# Designing a minibinder for a thioesterase domain

The target is a thioesterase domain-containing protein from Pseudomonadota.

Target sequence: MPDTASAIPAGFRPIVMGGPFIEANGPLYGRWTGEKLQLGFRVEHRHTNPIGTCHGGMLASFCDMLLPAMTMYQGTDGRRSFLPTINLQIDYIGAAPLGAWVQGEGDVPQRTRTMVFAQALVAADGVPALRTSGIFRYRPPQDDAPLDFDPLRLREN

Starting binder: MTRRERLEIQRKMLRNQLEQFDRMERMIERSGNGKANKKPRRRLRKLKRRTERQLRAVERMMQ

All structures and binding effects here are computed estimates, which only experiments could confirm.

## Two helices against the target's strands

Q: In round 1, binder Met13, in the first helix, rests against target Pro109 and Phe117. What does Met13 to Ile do?

A: The design is predicted to bind worse, and no reliable binding pose emerges. Isoleucine is also hydrophobic, but being shorter and branched near the backbone, it may fit less well than flexible methionine.

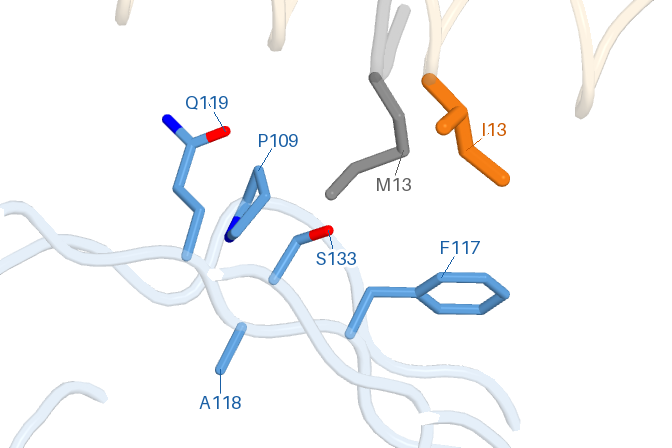
Met13 to Ile near target Pro109 and Phe117, with the old side chain gray, the new one orange and target residues blue. In every panel, a dashed line is a polar contact in that particular model; the text follows the consensus of the predictions, so the two can differ.

Q: Farther along that helix, Ser31 has no lasting contact with the target. How does Ser31 to Leu fare in round 2?

A: Predicted affinity rises, and this becomes the current lead. Leucine meets target Val127, probably covering a hydrophobic surface that serine was too small to reach.

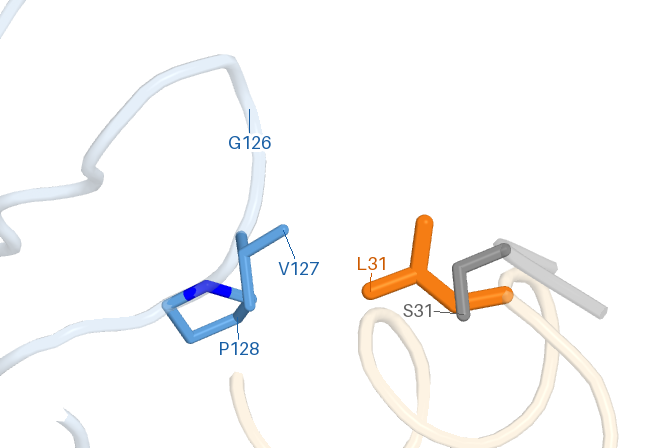
Ser31 to Leu near target Val127 and Pro128.

Q: Binder Gln17 lies against target Arg131. What follows from Gln17 to Tyr in round 3?

A: The design ranks far worse, and its placement becomes uncertain. A rigid ring may be too bulky for this polar part of the target.

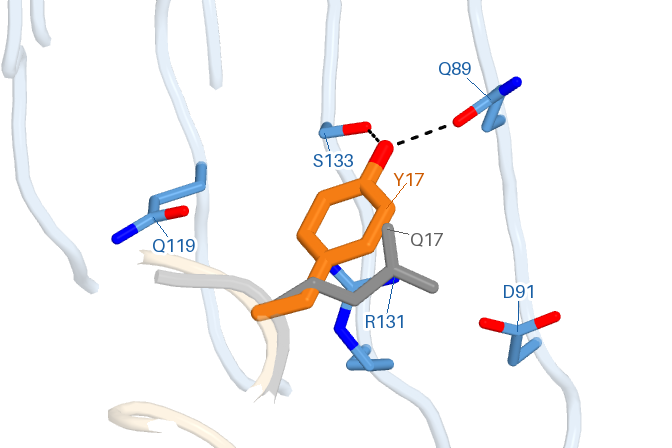
Gln17 to Tyr near target Gln89, Asp91 and Arg131.

Q: Round 4 moves to the binder's second helix, where Leu44 touches target Ile93. What is the effect of Leu44 to Trp?

A: It brings a large predicted loss, with no dependable model of the complex. Tryptophan probably needs more room than the space beside Ile93 offers.

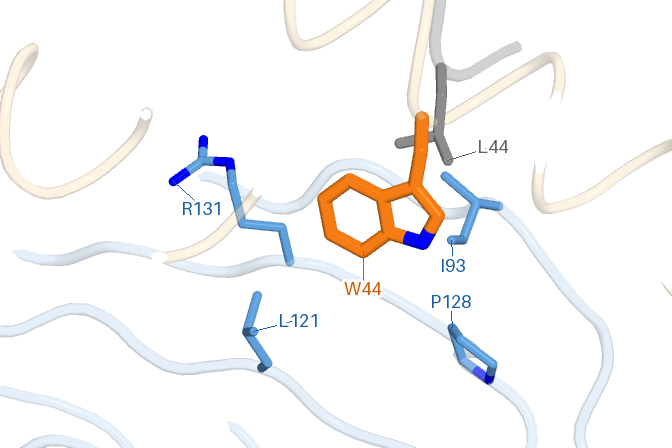
Leu44 to Trp near target Ile93 and Pro128.

## Around target Gln119 and Asp91

Q: Round 5 combines Arg23 to Glu with Arg56 to Ala. In the current lead, Arg23 forms a salt bridge with target Asp107 and leans on Leu121, while Arg56 makes no stable target contact. How does the pair do?

A: Predicted affinity falls. Glu23 keeps Leu121 but loses the bridge. Binder Ile9 and Lys12 also lose contacts on the target's Pro109 loop, while new ones form along its strands. Repulsion from Asp107 is plausible, though the two mutations are not separated.

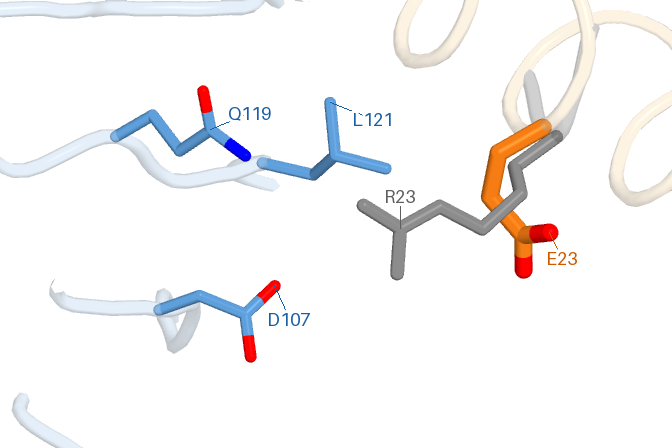
Arg23 to Glu near target Asp107 and Leu121.

Q: Binder Asn16 sits against target Gln119. What happens with Asn16 to Phe in round 6?

A: The mutation is expected to hurt badly, and the binder has no clear pose. A large nonpolar ring may crowd the glutamine that a small amide suited.

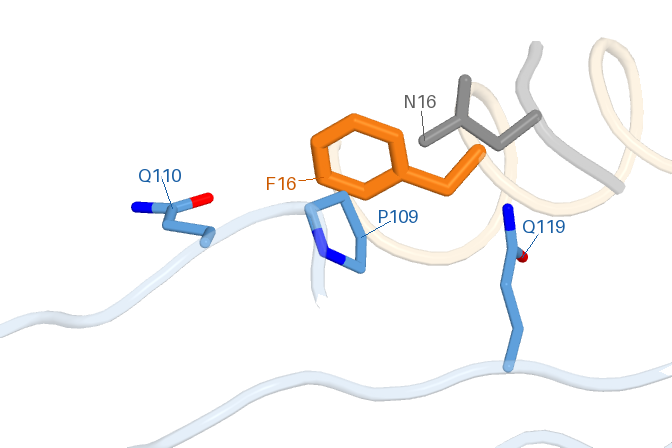
Asn16 to Phe near target Pro109, Gln110 and Gln119.

Q: Round 7 makes Ile9 to Ala and Phe21 to Asn. Ile9 touches target Gln110 and Phe117, and Phe21 lies on target Arg131. What is the result?

A: The design is predicted to bind far worse and cannot be placed with confidence. Both mutations remove hydrophobic surface, a likely cost, but their shares are unknown.

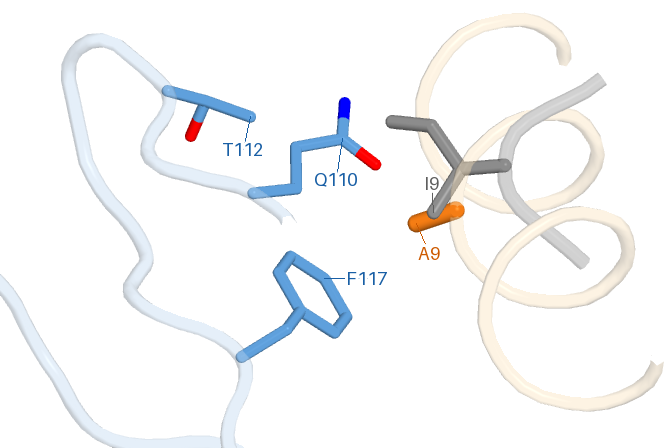
Ile9 to Ala near target Gln110 and Phe117.

Q: Binder Arg43 touches target Ile93 and hydrogen-bonds to its backbone, while Arg50 forms a salt bridge with target Asp91. What do Arg43 to Asn and Arg50 to Gln do together in round 8?

A: Predicted affinity falls sharply. Asn43 preserves the Ile93 contacts, but Gln50 leaves Asp91, and the hold on the target's Pro109 loop loosens despite new packing elsewhere. The missing bridge is a suspect, though this pair cannot establish that.

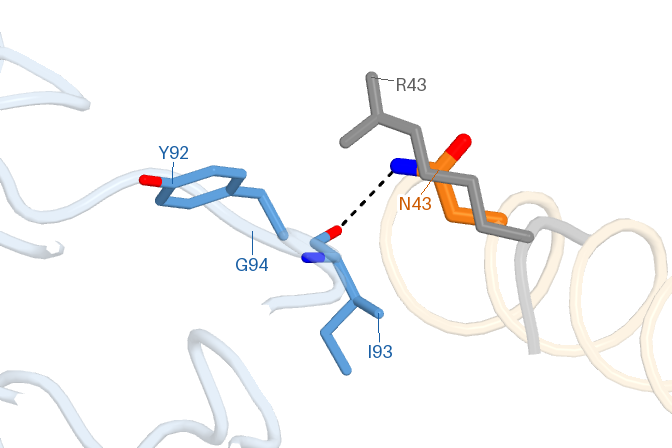
Arg43 to Asn near target Tyr92 and Ile93.

Q: Round 9 returns to binder Arg23, which pairs with target Asp107 and touches Leu121. How does Arg23 to Trp compare with the current lead?

A: It ranks far worse, without a trustworthy pose. The broad ring may fit poorly where a flexible polar chain lay.

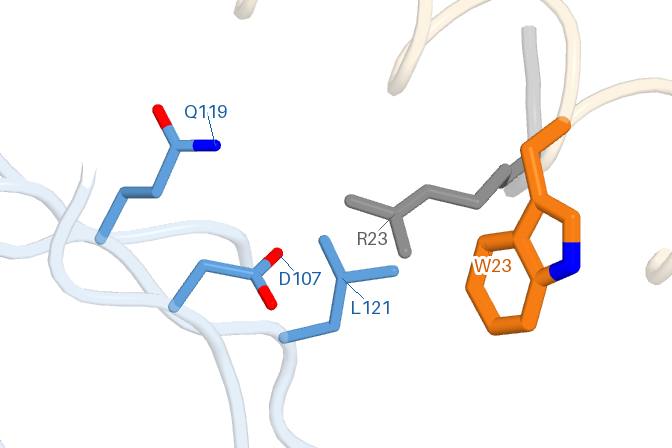
Arg23 to Trp, overlaid on the earlier design's pose, near target Asp107 and Leu121.

Q: Round 10 tries Arg23 to Ile, beside the same target residues, Asp107 and Leu121. What changes?

A: This is also a large predicted loss with an uncertain pose. Isoleucine is compact, so size alone is an unlikely explanation. The position may prefer flexibility and a polar tip.

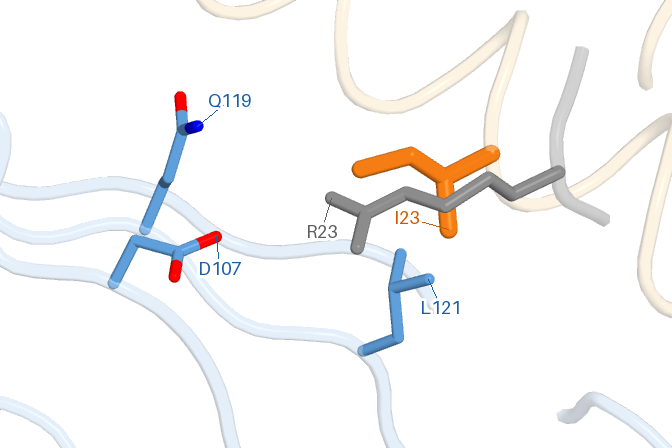
Arg23 to Ile near target Asp107, Gln119 and Leu121.

Q: Binder Gln20 nestles against target Gln119, Leu121 and Arg131, hydrogen-bonding to Arg131 and the Ala120 backbone. What comes of Gln20 to Tyr in round 11?

A: Predicted affinity drops steeply, and no convincing pose remains. Glutamine's amide both donates and accepts hydrogen bonds, in a geometry that bulky tyrosine probably cannot reproduce.

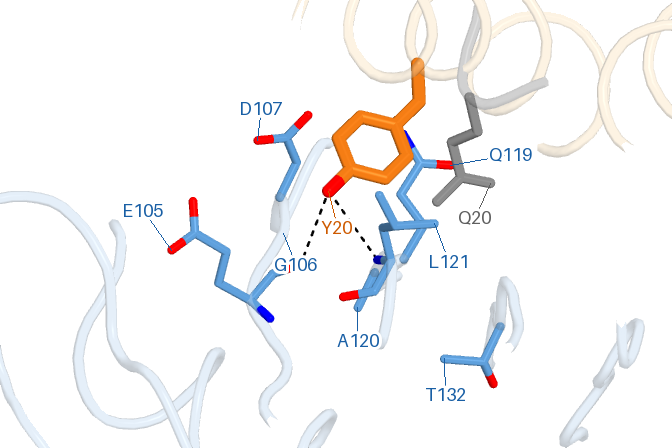
Gln20 to Tyr near target Gln119, Ala120 and Leu121.

Q: In the second helix, Leu47 rests on target Asp91. How does Leu47 to Ile fare in round 12?

A: The design is predicted to bind far worse. Ile47 still touches Asp91, so the contacts do not explain the result. Isoleucine's branching near the backbone may disturb the helix or its packing.

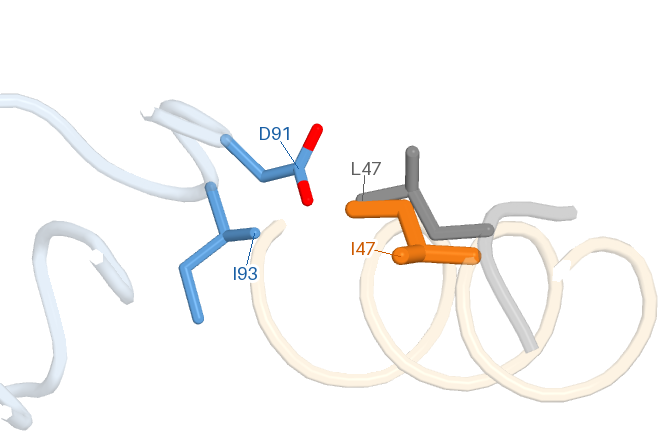
Leu47 to Ile near target Asp91 and Ile93.

## The Pro128 patch, the Pro109 loop and the periphery

Q: Binder Ile28 touches target Pro128. What does Ile28 to Leu do in round 13?

A: It is expected to help, and joins Leu31 in the current lead. The contact with Pro128 stays the same, leaving the gain unexplained, although leucine's greater preference for helices could contribute.

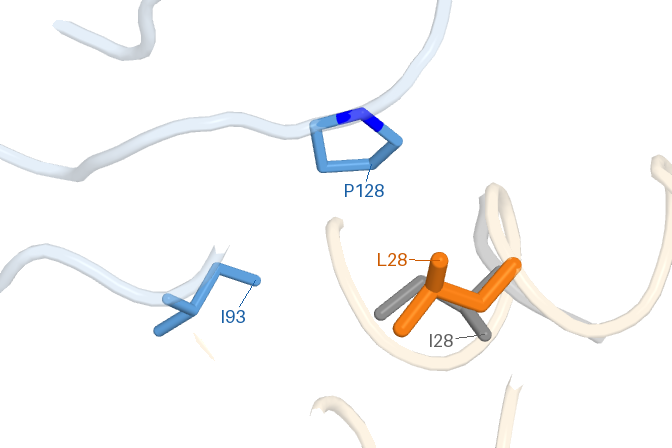
Ile28 to Leu near target Ile93 and Pro128.

Q: Binder Lys12 lies on target Pro109, hydrogen-bonding to its backbone and to Gln110. What follows from Lys12 to Phe in round 14?

A: Predicted affinity is about the same, so Lys12 stays. The ring touches target Pro109, Gln110 and Phe117, while binder Ile9 loses Gln110 and Met13 loses Pro109. The new packing may roughly offset the lost contacts and hydrogen bonds.

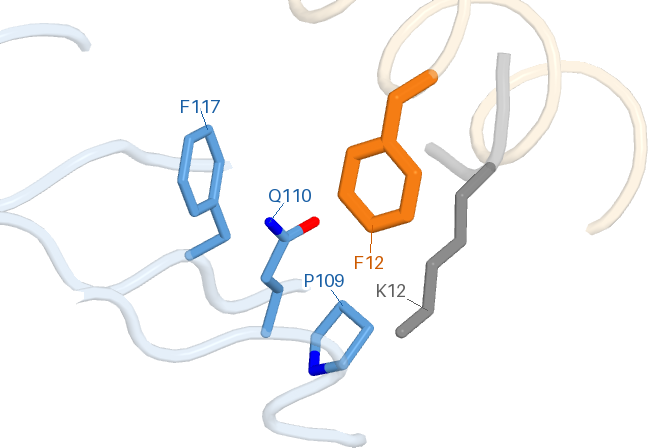
Lys12 to Phe near target Pro109, Gln110 and Phe117.

Q: Round 15 pairs Gln17 to Lys with Met24 to Leu. Gln17 touches target Arg131, and Met24 sits among target Ile93, Leu121, Pro128, Leu130 and Arg131. How does the design respond?

A: It is predicted to bind better, and both mutations enter the current lead. Lys17 gains a salt bridge with target Asp91, while lying close to the like-charged Arg131. Leu24 keeps methionine's partners except Leu130. The bridge may outweigh the repulsion, but neither mutation is tested alone.

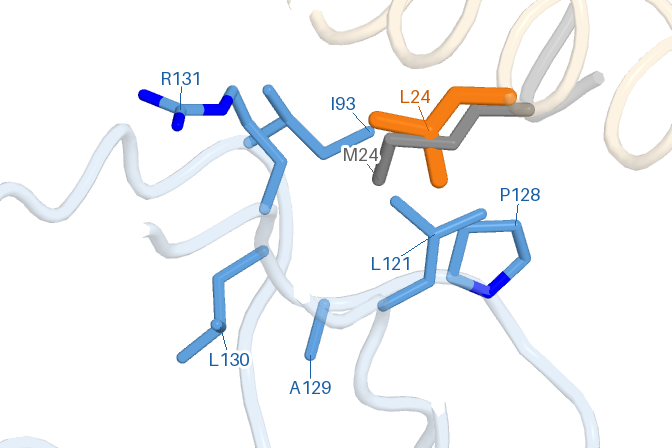
Met24 to Leu near target Ile93, Leu121, Pro128 and Arg131.

Q: Met62, near the binder's C-terminus, has no persistent target contact. What is the effect of Met62 to Leu in round 16?

A: The design ranks about level, and Met62 is kept. Leucine also stays clear of the target, which probably explains the indifference.

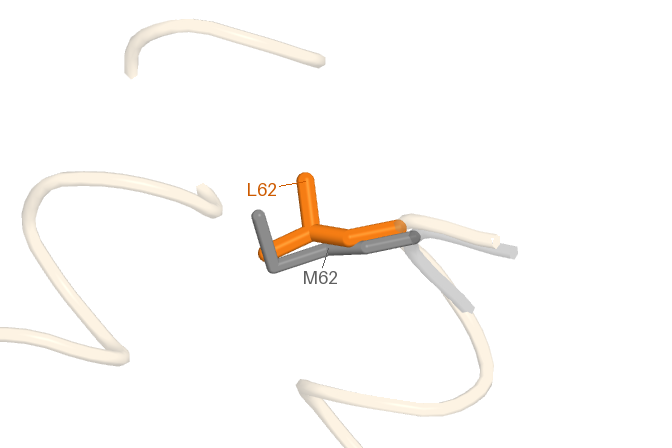
Met62 to Leu, with no target residue close enough to draw.

## Charged side chains near Asp91 and Leu121

Q: Binder Arg50 still forms its salt bridge with target Asp91. What happens with Arg50 to Met in round 17?

A: The result is a large predicted loss. Met50 has no steady target partner. At the far end, binder Ile9 and Lys12 lose target contacts, although Gln20 gains a hydrogen bond to the target's Thr132 backbone. Together with round 8, this suggests that the positive charge helps anchor the binder.

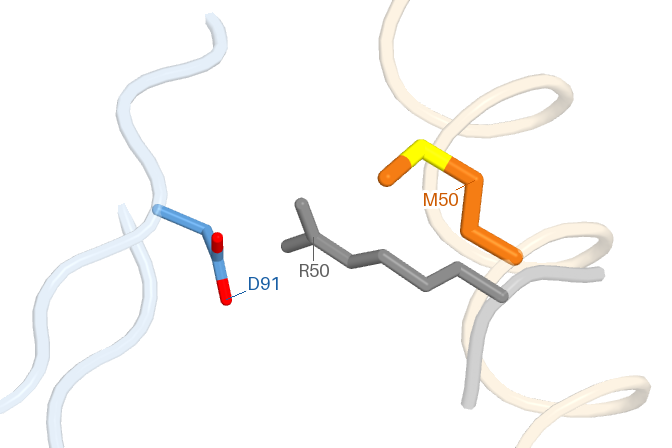
Arg50 to Met near target Asp91.

Q: Round 18 combines Lys17 to Arg with Arg23 to Gln. Lys17 pairs with target Asp91 beside Arg131, while Arg23 now touches only target Leu121. How do they fare?

A: Predicted affinity falls. Arg17 trades the salt bridge for a hydrogen bond to target Gln89 and remains near the positive Arg131. Gln23 keeps Leu121, but contacts with the target's Pro109 loop thin out. The lost bridge may be responsible, though this round alone cannot tell.

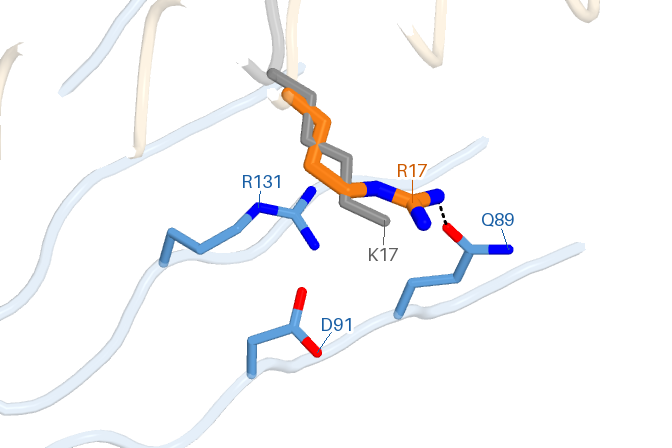
Lys17 to Arg near target Gln89, Asp91 and Arg131.

Q: Round 19 makes only Arg23 to Gln, at the position resting on target Leu121. What does it show?

A: Predicted affinity is essentially unchanged, and Arg23 is retained. Glutamine keeps the Leu121 contact, suggesting that a flexible polar chain suffices here. This points to Arg17 as the likely cause of the loss in round 18.

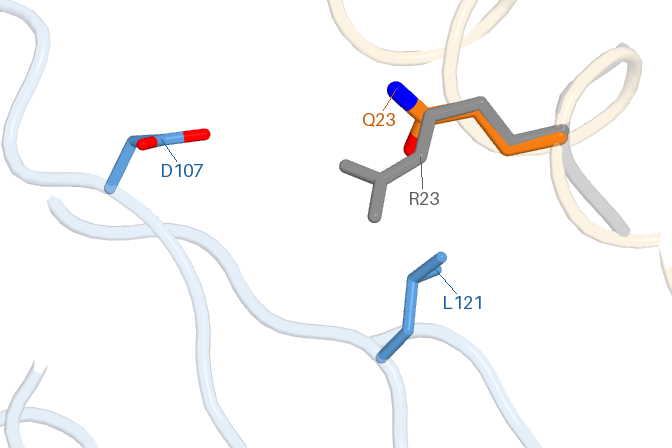
Arg23 to Gln near target Asp107 and Leu121.

## The whole interface

The best design is the lead from round 15, carrying Gln17 to Lys, Met24 to Leu, Ile28 to Leu and Ser31 to Leu. It is predicted to bind far better than the start, with a confidently modelled interface.

Final binder: MTRRERLEIQRKMLRNKLEQFDRLERMLERLGNGKANKKPRRRLRKLKRRTERQLRAVERMMQ

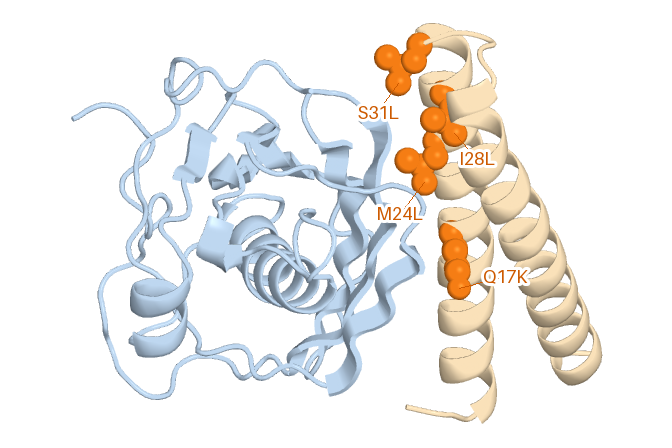
The final complex, with the target pale blue, the binder pale orange and side chains that differ from the start as orange spheres.

The predictions favor moderately sized hydrophobic residues over target Ile93, Leu121, Val127 and Pro128, supplied by leucines at binder positions 24, 28, 31 and 44. At target Asp91, they favor binder Arg50 and probably Lys17, with Leu47 alongside. Binder Gln20 supplies central hydrogen bonds, and Asn16 suits target Gln119. Binder Met13 and Ile9 cover target Phe117, and Phe21 covers Arg131, though Ile9 and Phe21 are only tested together.

Binder position 12 tolerates lysine or phenylalanine, and position 23 arginine or glutamine. The predictions argue against aromatic rings at 16, 17, 20, 23 and 44, isoleucine at 13, 23 and 47, and removing the charge at 50.